A shallow, chemically mixed protein surface poses a hard problem for a binder: it must bury enough nonpolar area to hold on, while replacing the hydrogen bonds to water that polar groups lose when they are covered. The site on this GFA family protein from Paraburkholderia presents such a mixture, with aromatic rings, glutamines, threonines and exposed backbone spread largely over strands and loops. The binder is a nanobody. All structures and binding outcomes described here are computed predictions, and none has been measured.

Target sequence: MKFEALIDFSTGTGKCNCSYCGKLRLWLVQVQPQAFVLLWGEGDLTHYEGNNPLAHHPFCKHCGVHVFDRVDMPNATGYPYVNVNIMCIDDFDLNEALDAPISYANGLANDWGNPPRETRHL

Starting nanobody: EVQLVESGGGLVQPGGSLRLSCAASGVTSIILQAGWFRQAPGKGREFVATHWRVGGTDRTNYADSVKGRFTISRDNAGNSVYLQMNSLRAEDTAVYYCLFQILENNNFWLISDYWGQGTQVTVSS

This is the structural model for those sequences.
Amino acid sequence: MKFEALIDFSTGTGKCNCSYCGKLRLWLVQVQPQAFVLLWGEGDLTHYEGNNPLAHHPFCKHCGVHVFDRVDMPNATGYPYVNVNIMCIDDFDLNEALDAPISYANGLANDWGNPPRETRHL
Amino acid sequence: EVQLVESGGGLVQPGGSLRLSCAASGVTSIILQAGWFRQAPGKGREFVATHWRVGGTDRTNYADSVKGRFTISRDNAGNSVYLQMNSLRAEDTAVYYCLFQILENNNFWLISDYWGQGTQVTVSS
């Protein structure tokens, strides 16, 4: 599976302790959908359906890696967006990503504006 | 608090032009994108155009129905967005709403949409 994306770490990155993100230890950067292109390997994806039917969580059916997710929005409520797993980006500048802010969310408590008590394991 | 003020609507003949403006005040956080939606009588609100920046480069996207006729732009500070509407048609008649998508407190997880009150565009002979 191969993708291309226009990445701008200056808008920040995200980590979350919810049961899905915490188990995968996801480190995410947001990308506009028009700046994300899946080049090949779509047939190797399968999907996890969580509680939000507009949030799409494809992962590789052969290795189990979560490469990106996609959140759709109704037209009246805003724009869709894509989150990319930073560690799935080939040849990214690690120092640029590490210098970017990380927003930690306490998703287990449904508290997206605040970090959990502990973040060192995320 | 974020406030949006639209202007530039009005009555115009088919084939004419209008320029819409939307000024945002009170923005203290990252603007992810800004753009325009419209709502014709008896219809839902529909996407028109959006503008965002990636690494200092301007990016745009348009609905197929307006591509080639409408041009979206932003000022250098990014707090105002504009829609140049050329070759207007009767089907462009709608209330036009600007939208700013903002990363609240610069928090990756808190994405909010702010809407203007709307400005009427009427295309009639």
């Amino acid at each position: 599976m191969k993708f291309e994306a226009l990445i701008d770490f200056s808008t920040g990155t995200g980590k979350c302790n919810c049961s899905y993100c915490g188990k995968l230890r996801l480190w995410l950067v947001q990308v506009q959908p028009q700046a994300f292109v899946l080049l090949w390997g779509e047939g190797d994806l399968t999907h996890y359906e969580g509680n939000n039917p507009l949030a799409h969580h494809p992962f590789c059916k052969h290795c189990g890696v979560h490469v990106f997710d996609r959140v759709d929005m109704p037209n009246a409520t805003g724009y869709p967006y894509v989150n990319v797993n930073i560690m799935c980006i080939d040849d990214f500048d690690l120092n640029e990503a590490l210098d970017a802010p990380i927003s930690y969310a306490n998703g287990l408590a449904n508290d997206w504006g605040n970090p959990p008590r502990e973040t060192r394991h995320l | 608090e974020v406030q949006l003020v639209e202007s530039g609507g009005g009555l115009v003949q088919p084939g004419g032009s209008l320029r819409l403006s939307c000024a945002a005040s009170g923005v203290t956080s990252i603007i992810l994108q800004a753009g325009w939606f419209r709502q014709a009588p008896g219809k839902g609100r529909e996407f028109v155009a959006t503008h965002w920046r990636v690494g200092g480069t301007d990016r745009t996207n348009y609905a197929d129905s307006v591509k080639g006729r409408f041009t979206i732009s932003r000022d250098n500070a990014g707090n105002s967005v504009y829609l140049q509407m050329n070759s207007l048609r009767a089907e462009d008649t709608a209330v036009y709403y600007c939208l700013f998508q903002i990363l609240e407190n610069n928090n990756f997880w808190l994405i909010s949409d702010y809407w203007g009150q709307g400005t009427q565009v009427t295309v009639s002979s």

Residues are numbered sequentially along each chain, without an antibody numbering scheme. Each variant is made from, and compared with, the best design so far, called the parent.

## Variant 1: W109G + D113S

In the binder's CDR3, Trp109 lies against target Gly14, Lys15, Cys16, Ser103, Ala105 and Trp112, and hydrogen-bonds to the backbone of Lys15 and Ser103. Binder Asp113 touches target Thr77 and bonds to the Gly78 backbone. The variant scores far below the parent, and no reliable pose emerges. Losing the broad indole ring is the likeliest cause, although the two mutations are not separated.

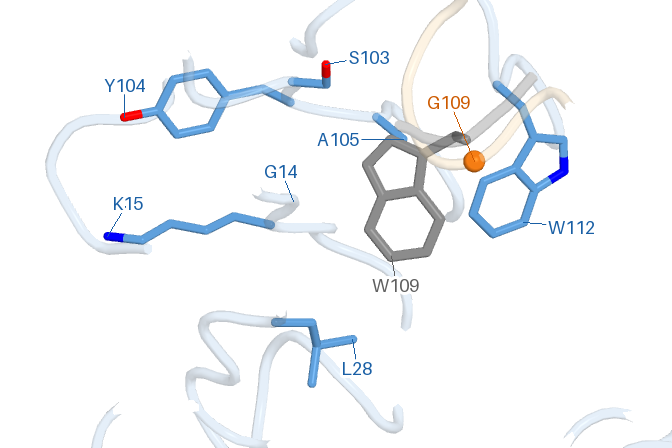
W109G overlaid on the parent's pose near target Lys15, Ser103 and Trp112, with the old side chain gray, the new one orange and target residues blue. Here and below, any dashes link polar atoms that lie close in one sampled model; the text follows the consensus of the predictions, so the two can differ.

## Variant 2: F108H + I111Y

Phe108 of CDR3 nestles among target Thr13, Gly14, Leu28, Val29, Gln30 and Asn83, while binder Ile111 rests on target Tyr81. This pair scores far below the parent and cannot be placed with confidence. Histidine may be too polar for the phenylalanine's niche, or tyrosine too bulky for the isoleucine's.

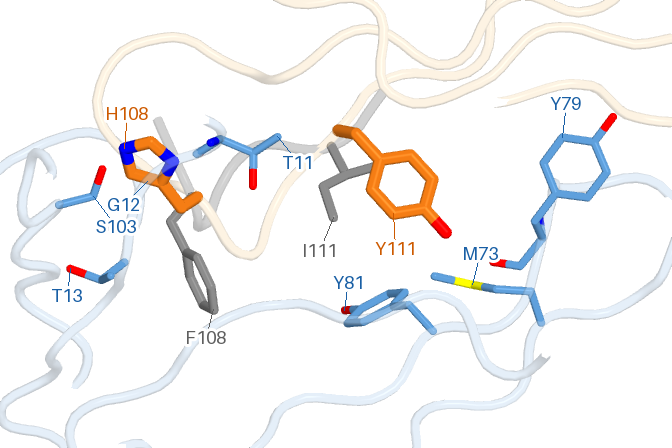
F108H + I111Y overlaid on the parent's pose, with target Thr13, Tyr79 and Tyr81.

## Variant 3: G55K + D113N

Gly55 in CDR2 makes a backbone hydrogen bond to target Asp8, and binder Asp113 meets target Thr77 and Gly78. The variant scores above the parent and replaces it.

Lys55 keeps the backbone bond, leans on Asp8 and forms a salt bridge with target Glu96. Asn113 only grazes the target, but binder Gln101 gains a bond to the backbone of target Tyr79. A positive charge beside two acidic residues plausibly helps, though removing the binder's aspartate may also contribute.

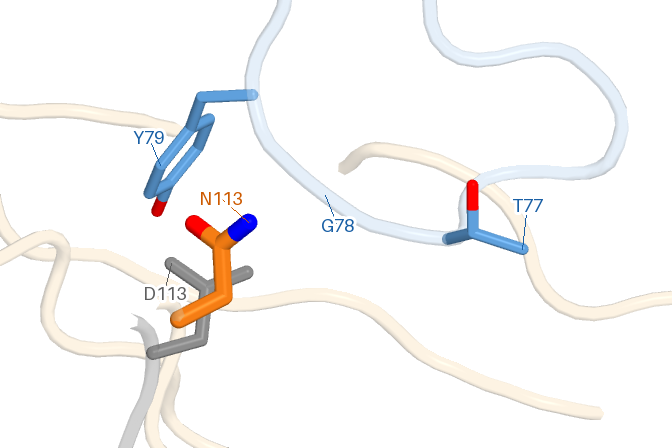
D113N beside target Thr77, Gly78 and Tyr79.

## Variant 4: Q33N + G35I

In CDR1, Gln33 hydrogen-bonds to target Gln32 and touches Tyr79, to which binder Gly35 makes a backbone bond. Scoring above the parent, this variant is carried forward.

The shorter Asn33 retains both contacts and also packs against Gln32, while Ile35 lies on Tyr79. New hydrogen bonds join binder Gln101 to target Gln32 and binder Asn113 to the Tyr79 backbone. The gain may reflect a closer fit across this whole patch.

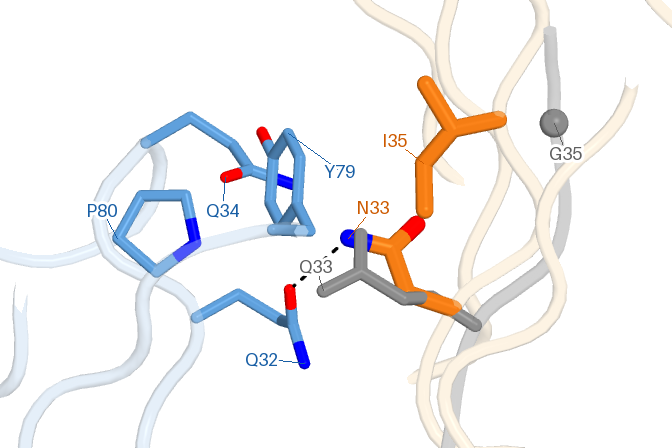
Q33N + G35I with target Gln32, Gln34, Tyr79 and Pro80.

## Variant 5: T50D + F108V

Thr50 of CDR2 touches target Gln34, and binder Phe108 spans the target strands around Gly14 and Leu28. The result scores far below the parent.

Asp50 hydrogen-bonds to target Gln34 and Tyr79, but Val108 reaches only Gly12 and Thr13. Binder Leu32, Asn33 and Phe47 each lose a packing contact. The new bonds apparently cannot repay the lost packing, and burying a carboxylate may carry its own cost.

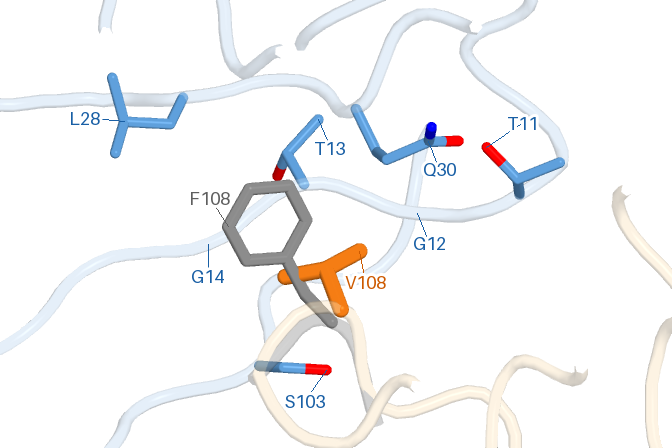
F108V among target Gly12, Thr13, Leu28 and Gln30.

## Variant 6: K55L + L110D

Binder Lys55 engages target Asp8 and Glu96, and Leu110 in CDR3 covers target Trp112 and Gly113. Together the mutations score far below the parent, leaving no dependable pose. Either could be responsible, since one removes a salt bridge and the other puts a charge where a nonpolar group met an aromatic residue.

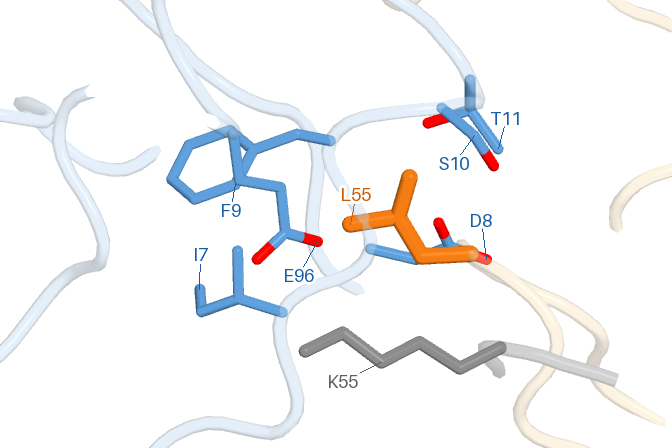
K55L overlaid on the parent's pose, near target Asp8 and Glu96.

## Variant 7: I35W + W109Y

Binder Ile35 contacts target Tyr79, while binder Trp109 bridges the target strands bearing Lys15 and Ser103. The variant scores far below the parent, and its placement is uncertain. Tyrosine probably cannot reproduce the indole's reach and hydrogen bonding, and a tryptophan at binder position 35 may crowd Tyr79.

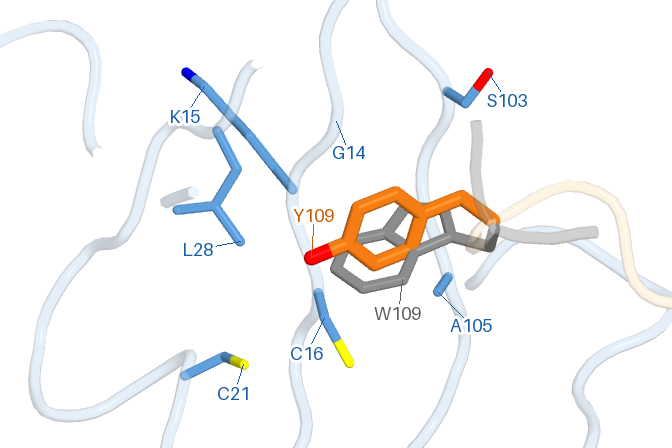
W109Y with target Gly14, Lys15, Cys16 and Ser103.

## Variant 8: T50V + F108Q

Binder Thr50 sits against target Gln34, and binder Phe108 adds a backbone bond with target Ser103 to its extensive packing. This combination scores far below the parent.

The nanobody adopts a different pose, in which Val50 brushes target Pro74 and Gln108 contacts only Gln30. The shift suggests that a flexible amide cannot locate the loop as the ring does, though the loss of the threonine hydroxyl may matter too.

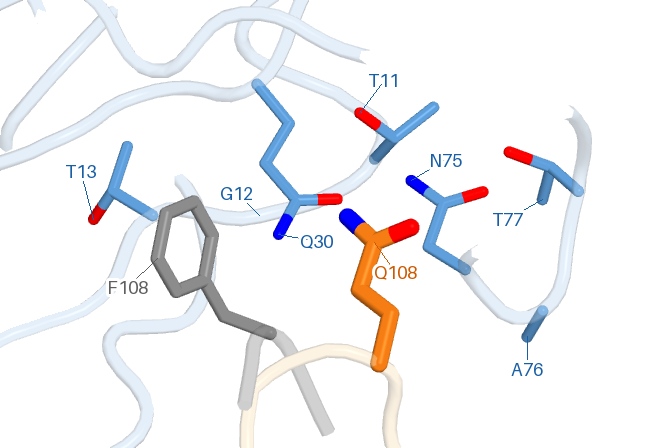
F108Q with target Thr13, Gln30 and Ala76.

## Variant 9: F108L + I111Y

In the parent's CDR3, Phe108 lies across target Leu28, Val29 and Gln30, and Ile111 meets target Tyr81. The variant scores far below the parent, with no trustworthy pose. Leucine preserves nonpolar character, so ring shape may matter at position 108. However, I111Y also appears in variant 2 and could account for both results.

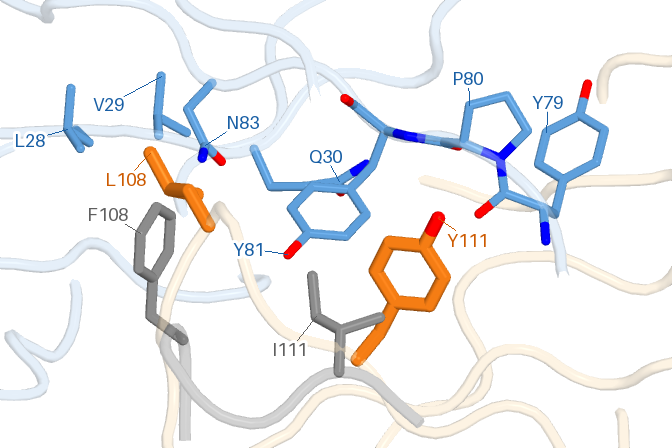
F108L + I111Y overlaid on the parent's pose, with target Leu28, Gln30 and Tyr81.

## Variant 10: L32N + T50I

Leu32 of CDR1 rests on target Thr11, and Thr50 of CDR2 on target Gln34. With both replaced, the design scores far below the parent and has no well-defined binding mode. Asparagine may give up a useful nonpolar contact, or isoleucine may fit poorly where a smaller, polar residue sat.

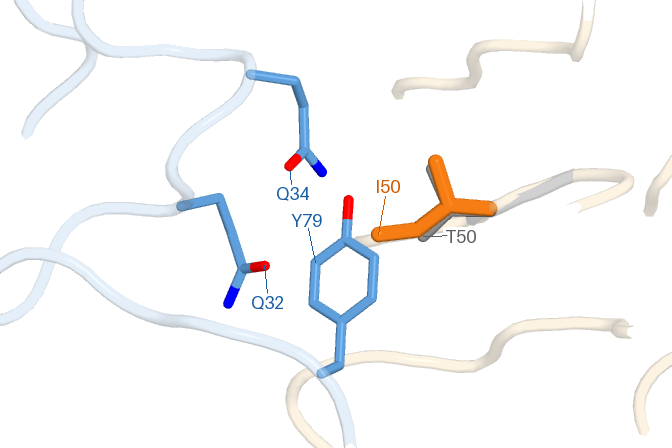
T50I overlaid on the parent's pose, near target Gln32, Gln34 and Tyr79.

## Variant 11: K55Y + Q101F

Binder Lys55 pairs with target Glu96, while Gln101 in CDR3 hydrogen-bonds to target Gln32 and the Tyr79 backbone. The doubly aromatic variant scores far below the parent, and no convincing complex is predicted. Lost polar pairing is a reasonable explanation, because tyrosine lacks lysine's charge and phenylalanine lacks glutamine's amide.

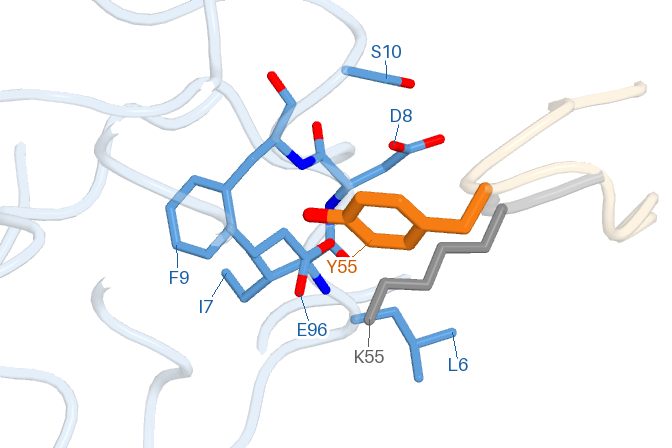
K55Y overlaid on the parent's pose, near target Ile7, Asp8 and Glu96.

## Variant 12: I35G + V54Y

Binder Ile35 touches target Tyr79, and Val54 in CDR2 touches only target Leu6. The variant scores above the parent and becomes the new one.

Tyr54 extends along target Leu6, Ile7 and Asp8 and hydrogen-bonds to the Ile7 backbone. The restored Gly35 makes no steady contact. Binder Thr50 and Trp52 gain packing on target Tyr79 and Ala35, respectively, while binder Asn33 and Gln101 each lose a contact with target Gln32, and binder Arg59 leaves Leu6. The tyrosine's larger footprint probably helps, and Ile35 appears dispensable in this setting.

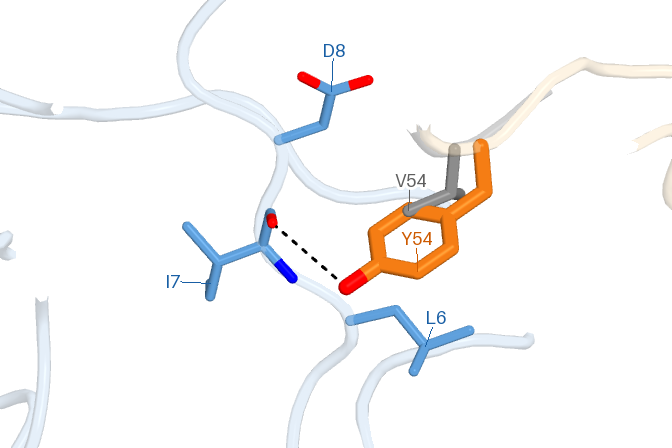
V54Y alongside target Leu6, Ile7 and Asp8.

## Variant 13: Y54V + N113D

Both mutations restore starting residues. Binder Tyr54 covers target Leu6 through Asp8, and binder Asn113 touches target Gly78 and bonds to the Tyr79 backbone. The variant scores below the parent.

Val54 reaches only Leu6. Asp113 keeps the asparagine's contacts, although binder Trp115 loses its packing on target Thr77. This supports a role for the tyrosine without excluding an effect of charge at position 113.

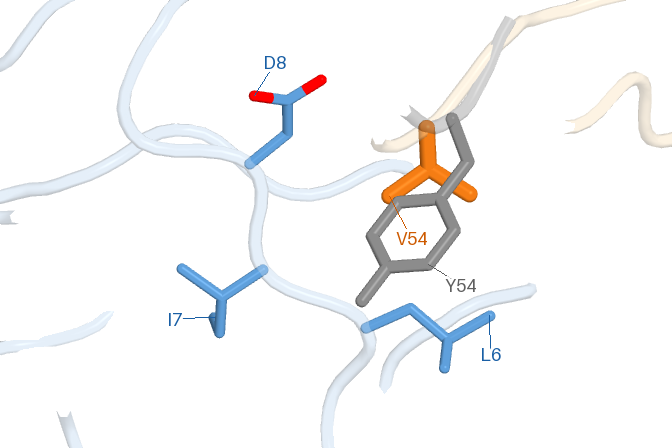
Y54V alongside target Leu6, Ile7 and Asp8.

## Variant 14: N33K + I111V

Binder Asn33 bonds to target Gln32 and lies against Tyr79, while binder Ile111 contacts target Tyr81. The pair scores far below the parent, and the pose is unresolved. A long, charged lysine may disrupt the compact amide contact, and the shorter valine may loosen packing on Tyr81.

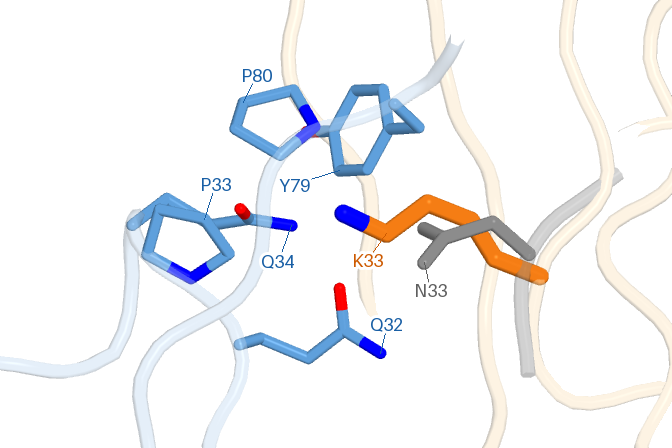
N33K overlaid on the parent's pose, near target Gln32, Gln34 and Tyr79.

## Variant 15: W52L + W109A

Trp52 of CDR2 covers target Gln32, Gln34 and Ala35, and Trp109 of CDR3 sits among target Lys15, Ser103 and Trp112. Without these rings, the design scores far below the parent and yields no credible pose. The likely cost is lost surface coverage, though each mutation's share is unknown.

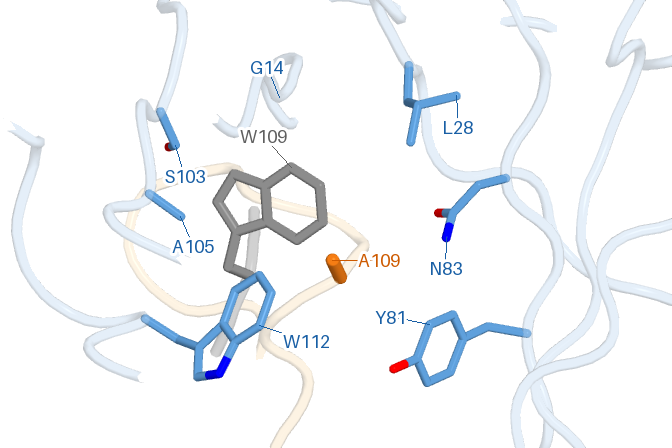
W109A overlaid on the parent's pose, with target Gly14, Ser103, Ala105 and Trp112.

## The resulting design

The best design overall is variant 12, which carries Q33N + V54Y + G55K + D113N relative to the start. It scores far above the starting nanobody, and its interface is predicted with confidence.

Final sequence: EVQLVESGGGLVQPGGSLRLSCAASGVTSIILNAGWFRQAPGKGREFVATHWRYKGTDRTNYADSVKGRFTISRDNAGNSVYLQMNSLRAEDTAVYYCLFQILENNNFWLISNYWGQGTQVTVSS

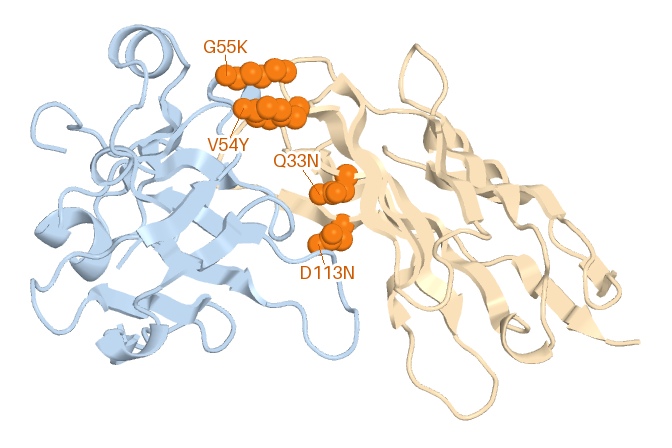
The final complex, with the target pale blue, the binder pale orange and the side chains that differ from the start as orange spheres.

The predictions favor a CDR3 with Phe108 and Trp109 spread over the target's strands, followed by nonpolar Leu110 and Ile111 against target Trp112 and Tyr81. Around target Gln32 and Tyr79, they favor neutral amides at binder positions 33, 101 and 113, supported by a small Thr50 and a broad Trp52. Along target Leu6 to Asp8, they favor a tyrosine at binder position 54 and, at 55, a lysine that can reach target Glu96.

Because the mutations come in pairs, these single-position preferences remain inferences. The changes to avoid, by these predictions, are shrinking or replacing the CDR3 rings, making binder Leu32 or Leu110 polar, altering Thr50 or Ile111, putting a long charged side chain at position 33, and trading the polar interactions of Lys55 or Gln101 for hydrophobic bulk.